# Side-chain substitutions in a minibinder against a bacterial nucleotidyl transferase domain

The starting design was a 92-residue helical minibinder directed at a bacterial polymerase nucleotidyl transferase domain-containing protein.

Target sequence: MKTSLKTKEKTALAEFVSKVKRSLGKDLVSLHLFGSKARSASQKGSDVDVLVVVSRFSADIKNAVIDIAFDVNLKFDVYISPRVVPARIFSARVWRITPFVQNIRRESIPL

Starting binder sequence: PVLLSRDEAKDAHERVKERIRKVLRERGASGEKLAMIMEILDVLFDMLMEAGVRDAEEFLKYLFEALEEDEEYREAFKKIFDEELERVKRLQ

Folding the sequences together gives this model.
């Protein structure tokens, strides 16, 4: 399935990814585009959903990601919506059977 | 089966979280450990609600399963989830 990202969204997403990698360093496990933008063309104004998987979770890590998204969203006039989750969630069996994880496995795009 | 509305699931979730928080604090868990467990429970709550999970036993079992690797707390956590399931069943 191909992405439906607009040019400004691709540019903004690249900057978001770069800043999150720099800010989180080794605490960042992976980044994934998911949701409607990862599947196909979506409605105007839909969010750019980004899964941010971290090995260590704290309020500081979550806030850093939110602040980067806010700055990038303002700069490029886009709607990046990050979801910060501990990597540990994906090792639990229950997580694999939810529609959310099934959709992530089927359609998310590594960034 | 005992089915929970979203509000009833939220109430059960908040009760379980508060009891888990107390266990973690009483046993000297780090602030980082506490924050991680609370976030795991919150993220999973959201995902289970989005998935349409409304069966009380299934809902509470999934929350507990996410915490099984915290072996030093496992018995205390299991008791909390079992008691909450029992409470919810009695209120139906």

The binder's second helix lay across a largely hydrophobic surface, with Met36, Ile40, Val43, Leu44 and Met47 covering target residues that included Phe57, Ile89, Trp95 and Phe100. Tyr62 in its third helix met target Val94 and Ile97, while Glu69 and Asp70 in the following loop formed salt bridges with target Arg88.

All structures and binding changes were computed, not measured in the laboratory. Every substitution was made in the binder and judged against the current lead, initially the starting design.

## 1. Positions 36, 39, 62 and 66

With Met36 to Glu, Glu39 to Gly, Tyr62 to Leu and Ala66 to Ile present, the binder's hold was predicted to tighten. Glu36 stayed against target Phe57 and added a hydrogen bond to its backbone, and the larger Ile66 reached target Arg88 and Ile89. These gains may have outweighed Gly39's loss of a salt bridge to target Lys62 and Leu62's loss of target Val94. This variant became the current lead.

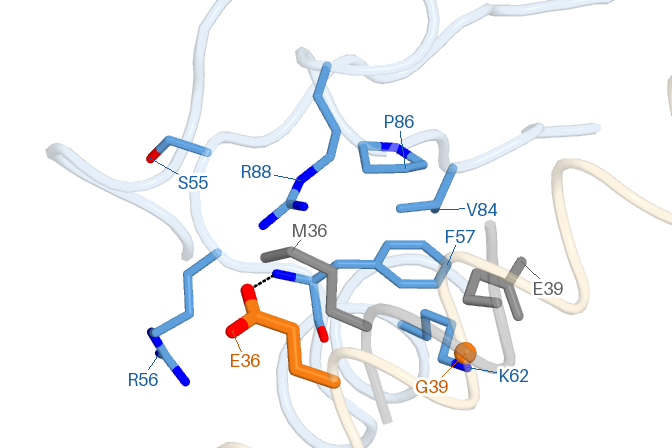
Met36 to Glu and Glu39 to Gly near target Phe57, Lys62 and Pro86, with old side chains gray, new ones orange and target residues blue. Only one of the repeated predictions is pictured each time, with dashes for its possible hydrogen bonds; some don't hold up in repeat predictions, and the text doesn't count them.

## 2. Position 44

Leu44 to Ala left the binder on par with the current lead in predicted binding. This second-helix position traded contact with target Ile89 for Trp95, which binder Met47 also reached, perhaps offsetting the lost bulk. The lead was unchanged.

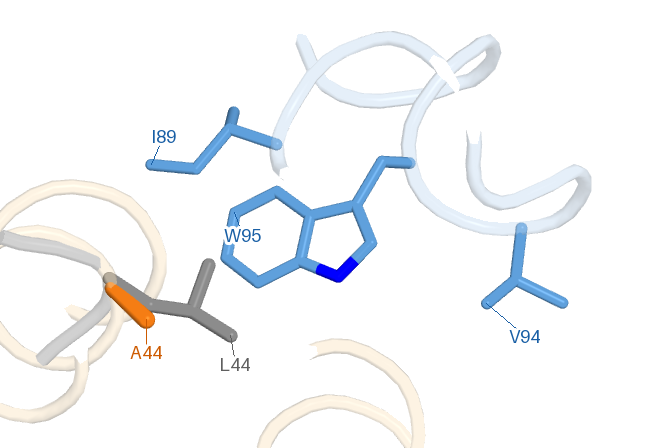
Leu44 to Ala beside target Ile89, Val94 and Trp95.

## 3. Position 70

The Asp70 to Glu variant was expected to bind about as strongly as the current lead. The longer acid preserved the loop's salt bridge to target Arg88, consistent with charge mattering more than length in this setting. It was not carried forward.

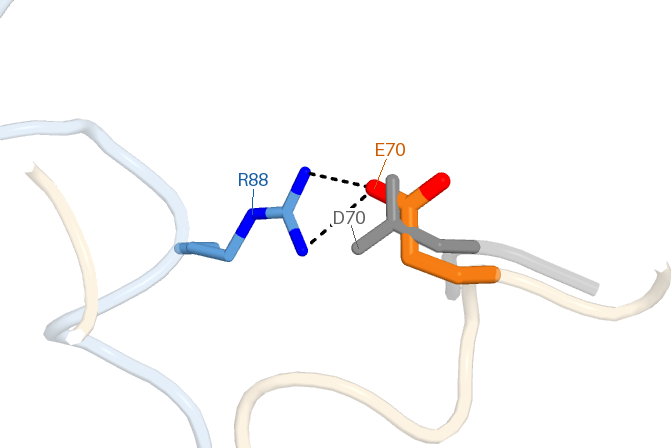
Asp70 to Glu beside target Arg88.

## 4. Positions 44, 50 and 66

When the binder took on Leu44 to Arg, Glu50 to Arg and Ile66 to Met, its predicted engagement was severely impaired. No reliable complex emerged. Arg44 put a charge where leucine had met target Ile89, and Arg50 replaced the acidic partner of target Arg83 with a like charge. Either could have been costly, and the lead was retained.

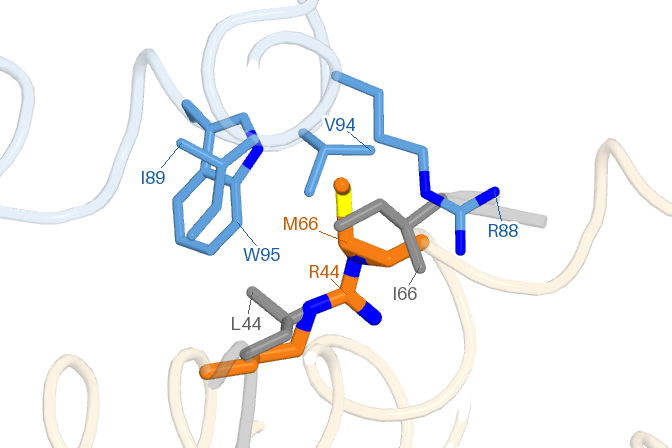
Ile66 to Met and Leu44 to Arg with target Arg88, Ile89 and Trp95.

## 5. Positions 9, 44 and 65

The variant with Ala9 to Leu, Leu44 to Ala and Glu65 to Asp was predicted to bind far more avidly than the current lead. The binder shifted on the target. Glu65 had formed a salt bridge with target Arg93, whereas Asp65 hydrogen-bonded to the backbone of Arg93, Val94 and Trp95, a role that suits a short carboxylate. Ala44, Met47 and Leu48 gathered around target Trp95, and Met47 reached target Phe90.

Leu9 had no lasting contact with the target, and Ala44 alone had been neutral. Asp65 was thus a plausible source of the gain, although it was not tested alone. This variant became the current lead.

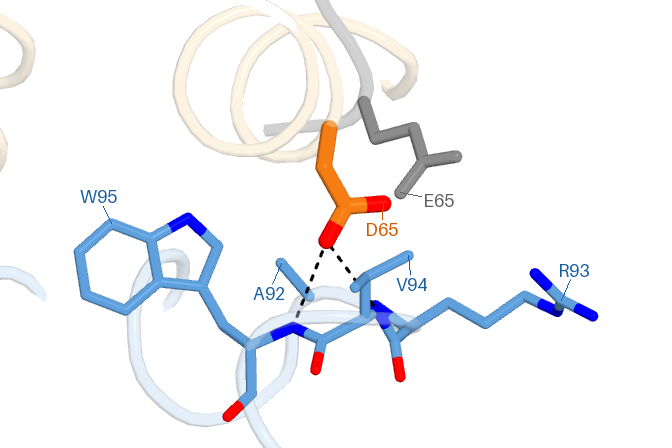
Glu65 to Asp beside target Ala92, Arg93, Val94 and Trp95.

## 6. Position 69

All told, the Glu69 to Leu variant was predicted to bind much more weakly. Glutamate had rested against target Arg88 and paired with its charge, while leucine found no consistent partner. Losing that salt bridge was the likely cause, and the substitution was dropped.

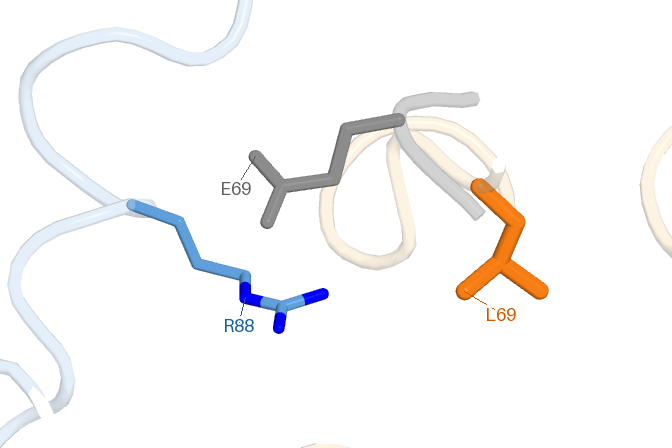
Glu69 to Leu beside target Arg88.

## 7. Positions 40, 47 and 50

With Ile40 to Met, Met47 to Tyr and Glu50 to Trp present, the modelled hold loosened greatly. The binder could not be placed with confidence. A rigid tyrosine may have fitted poorly where flexible Met47 had met target Ile89, Phe90 and Trp95, and tryptophan could not form the salt bridge to target Arg83. The lead stood.

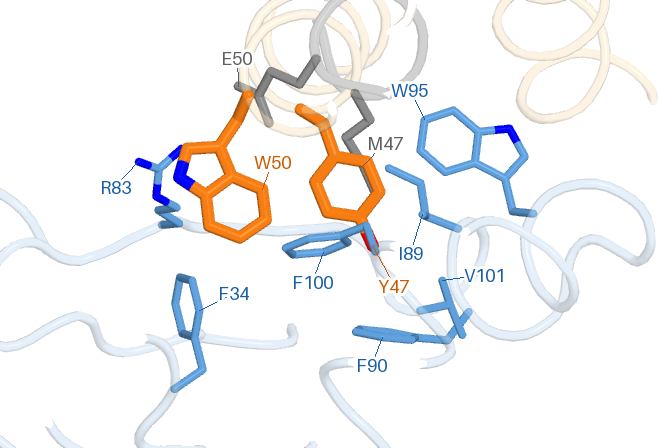
Met47 to Tyr and Glu50 to Trp near target Arg83, Phe90 and Trp95.

## 8. Position 70

Asp70 to Glu, now made in the newer lead, left the binder inferior in computed binding. The salt bridge to target Arg88 survived, but Val43 lost target Ile89 and Met47 lost target Phe90. The shifted arrangement may have been less tolerant of the longer acid than that in variant 3. Asp70 was kept.

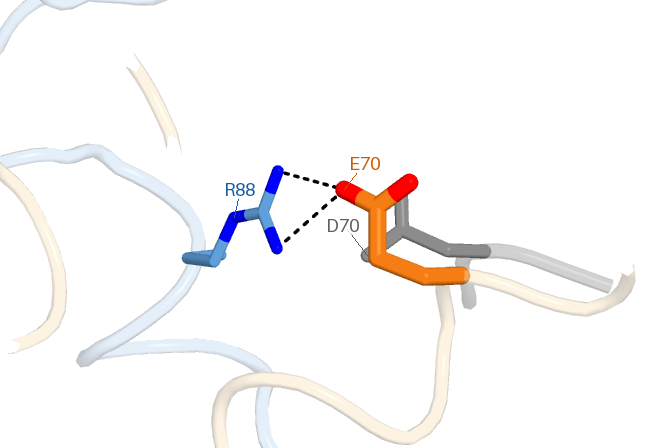
Asp70 to Glu next to target Arg88.

## 9. Positions 44, 47, 62 and 69

The variant with Ala44 to Gly, Met47 to Ile, Leu62 to Met and Glu69 to Arg was predicted to bind less strongly. Gly44 only grazed target Trp95, Ile47 gave up target Ile89 and Phe90, and Arg69 lost the pairing with target Arg88. Met62 preserved leucine's contacts, suggesting that the cost lay elsewhere. None was adopted.

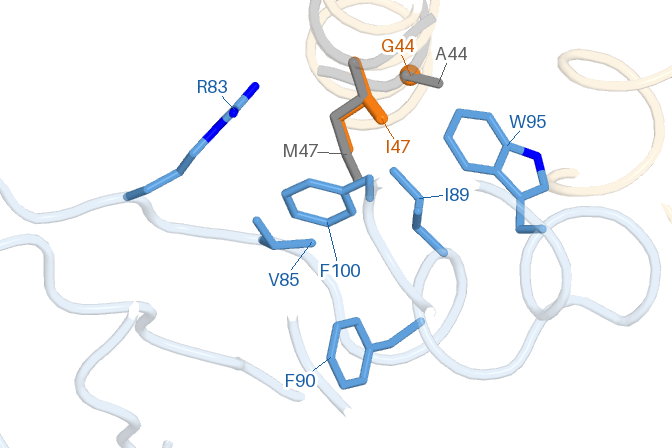
Met47 to Ile and Ala44 to Gly near target Ile89, Phe90 and Trp95.

## 10. Positions 32, 43 and 44

When the binder took on Glu32 to Asp, Val43 to Ile and Ala44 to Met, its computed engagement was greatly impaired. The binder moved, Ile43 lost target Val85 and Ile89, and Met44 left target Trp95. Asp32 lost only a marginal contact with target Arg56, so added bulk at 43 and 44 was the more plausible cause. The lead was retained.

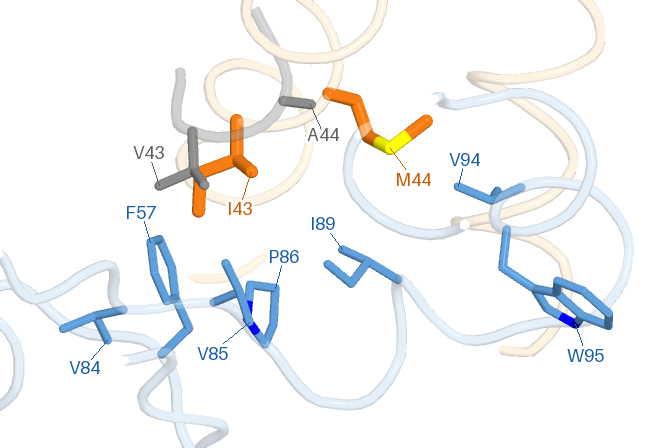
Val43 to Ile and Ala44 to Met near target Val85, Ile89 and Trp95.

## 11. Positions 40, 44, 63 and 67

The variant with Ile40 to Asp, Ala44 to Met, Leu63 to Met and Leu67 to Asn was expected to bind far less avidly. It yielded no dependable arrangement. Both leucines had been peripheral to the interface, but Ile40 had covered target Phe57 and Pro86, a nonpolar surface ill suited to a carboxylate. Met44 may also have contributed, and the variant was discarded.

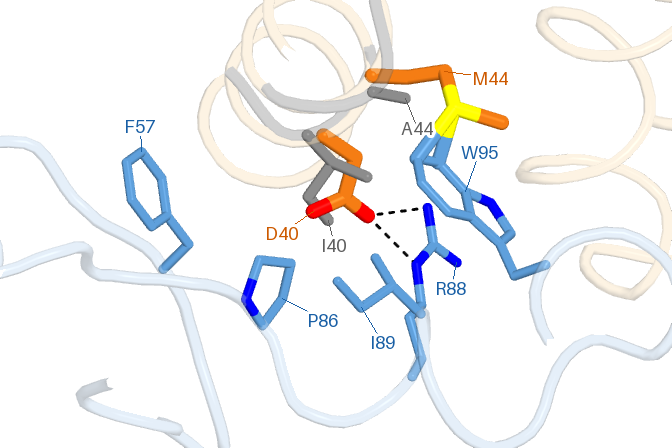
Ile40 to Asp and Ala44 to Met near target Phe57, Pro86 and Trp95.

## 12. Positions 36, 65, 69 and 70

All told, the variant with Glu36 to Asp, Asp65 to Glu, Glu69 to Ala and Asp70 to Pro was predicted to bind much more weakly. Its placement was uncertain. It removed the acids paired with target Arg88 and altered the residues bonded to the target backbone, so several causes were possible. The lead stood.

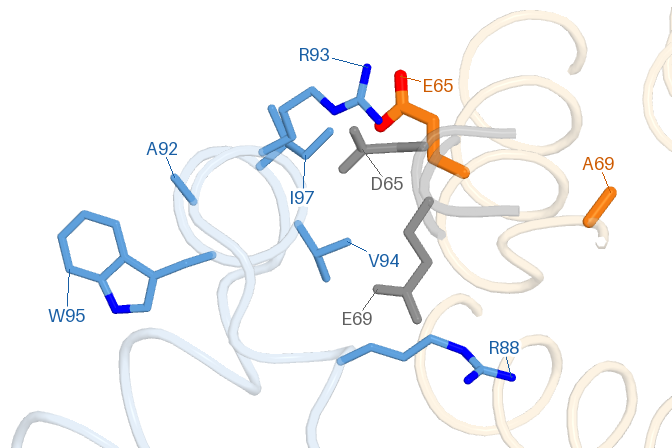
Asp65 to Glu and Glu69 to Ala near target Arg88, Arg93 and Trp95.

## 13. Position 43

With Val43 to Met present, the binder's hold was expected to loosen sharply. Methionine retained target Phe57, Val85 and Pro86 but lost Ile89. Further along the helix, Glu50 lost its salt bridge to target Arg83, and Met47 and Leu48 lost aromatic partners. The longer side chain may have unseated the helix, and Val43 was kept.

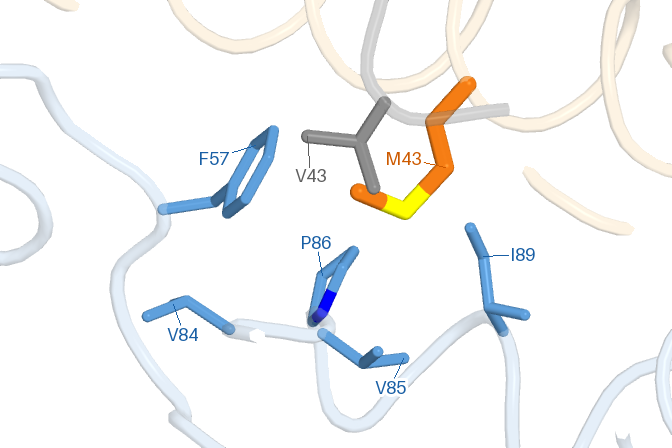
Val43 to Met among target Phe57, Val85, Pro86 and Ile89.

## 14. Position 62

Leu62 to Glu made the binder far inferior to the current lead in modelled binding. Leucine had lain against target Val94 and Trp95, with a backbone hydrogen bond to the latter, whereas glutamate scarcely reached either. This nonpolar patch apparently disfavored a charge, and Leu62 was kept.

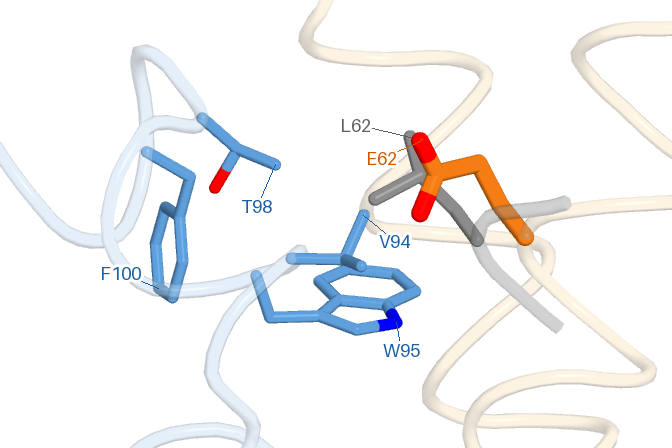
Leu62 to Glu beside target Val94 and Trp95.

## 15. Positions 36, 53, 62 and 69

The variant with Glu36 to Asp, Val53 to Leu, Leu62 to Ser and Glu69 to Gln was computed to bind much less strongly. Asp36 still bonded to the backbone of target Phe57, but Leu53 lost target Phe100. Ser62 kept the backbone bond to target Trp95 without leucine's packing, and neutral Gln69 only brushed target Arg88. The losses at 62 and 69 echoed variants 14 and 6. The lead was unchanged.

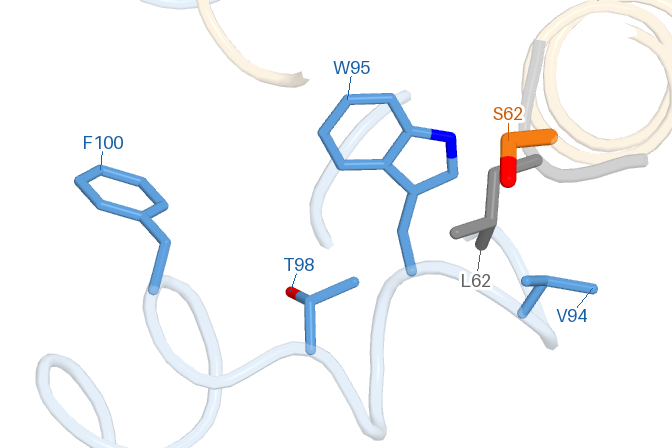
Leu62 to Ser beside target Val94 and Trp95.

## 16. Positions 39, 50, 65 and 66

When the binder took on Gly39 to Glu, Glu50 to Ala, Asp65 to Glu and Ile66 to Pro, its predicted engagement was severely impaired. The binder shifted, and although Glu39 regained target Lys62, Ala50 lost target Arg83. Glu65 bonded to the target backbone only at Arg93. Pro66 lost the backbone bond to target Arg88 and may have distorted the third helix. None was adopted.

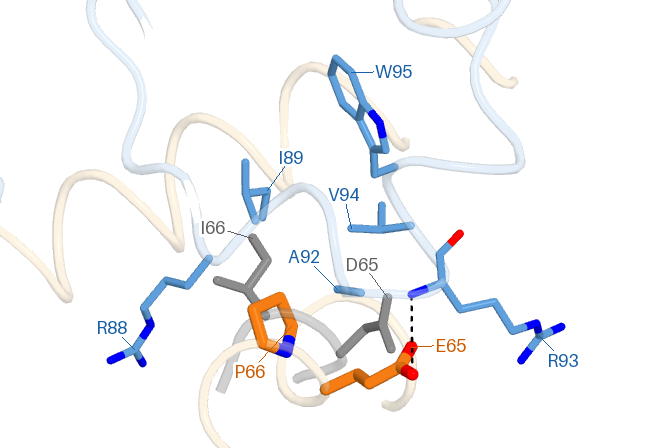
Asp65 to Glu and Ile66 to Pro near target Arg88, Arg93 and Trp95.

## 17. Position 34

The Leu34 to Val variant was predicted to bind more avidly than the current lead. Neither side chain at this second-helix position consistently touched the target, so the contacts did not explain the gain. This variant became the current lead.

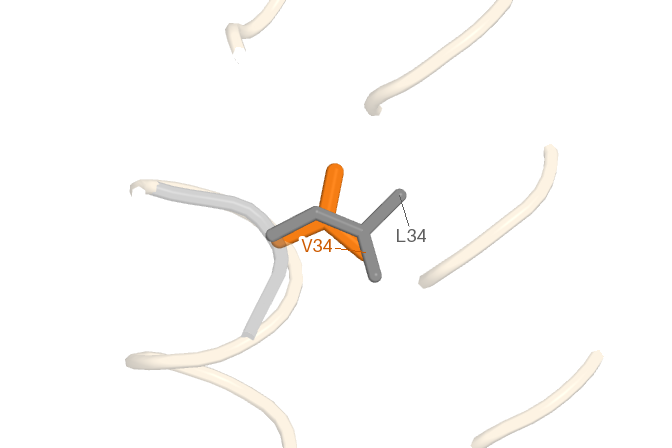
Leu34 to Val, with no target residue close enough to be drawn.

## 18. Positions 39, 47 and 65

All told, the variant with Gly39 to Asp, Met47 to Phe and Asp65 to Glu was predicted to bind much more weakly. Asp39 paired with target Lys62, and Phe47 spread to target Arg83, Val85 and Phe100 while losing Phe90. Glu65 exchanged its backbone hydrogen bonds for a salt bridge to target Arg93. The new contacts apparently could not offset the losses, and the lead was retained.

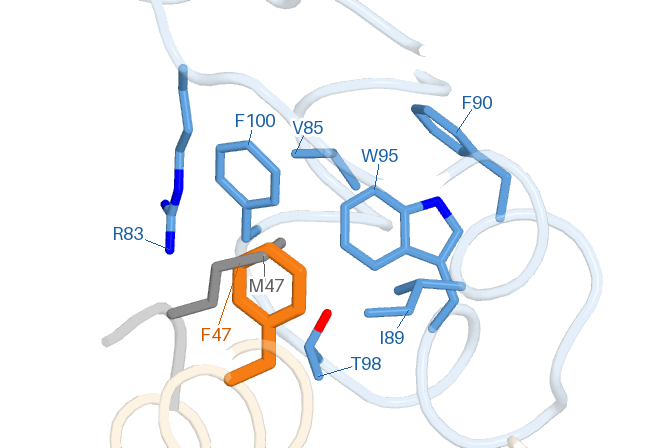
Met47 to Phe among target Val85, Ile89, Phe90, Trp95 and Phe100.

## Final design and target preferences

The best design was variant 17, which also carried the substitutions from variants 1 and 5. It had a confidently modelled interface and was predicted to bind far more strongly than the starting design.

Final binder sequence: PVLLSRDELKDAHERVKERIRKVLRERGASGEKVAEIMGILDVAFDMLMEAGVRDAEEFLKLLFDILEEDEEYREAFKKIFDEELERVKRLQ

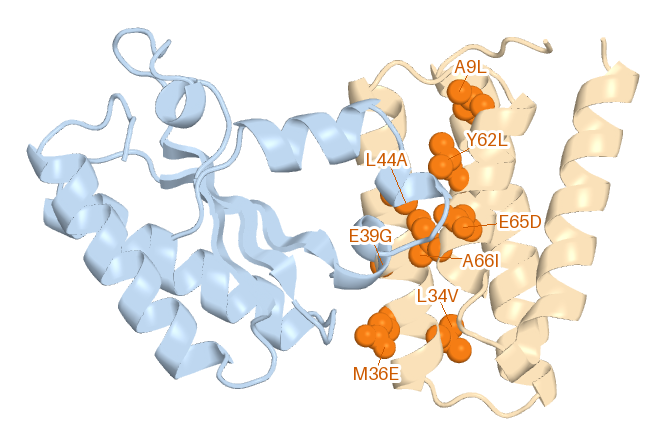
The final complex, with the target pale blue, the binder pale orange and side chains differing from the start shown as orange spheres.

The predictions favored a closely fitted, nonpolar face on the binder's second helix: Ile40 and compact Val43 over target Phe57 and Pro86, and Ala44, Met47 and Leu48 around target Trp95. Contact between Met47 and target Phe90 was repeatedly lost in variants predicted to be weaker. In the third helix, hydrophobic Leu62 and Ile66 also covered target Trp95.

Around this core, the predictions favored acids: Glu69 and Asp70 at target Arg88, Glu50 at target Arg83, Glu36 at the backbone of target Phe57, and short Asp65 along the target backbone from Arg93 to Trp95. Support for positions 36, 40, 47, 50, 65 and 66 came only from combined substitutions, and position 48 was never varied.

The predictions argued against enlarging Val43, placing a charged or polar residue at 62, or removing the acid at 69. Less directly, they disfavored aromatic rings at 47, glutamate at 65, and sacrificing backbone hydrogen bonds or nonpolar fit for an extra salt bridge.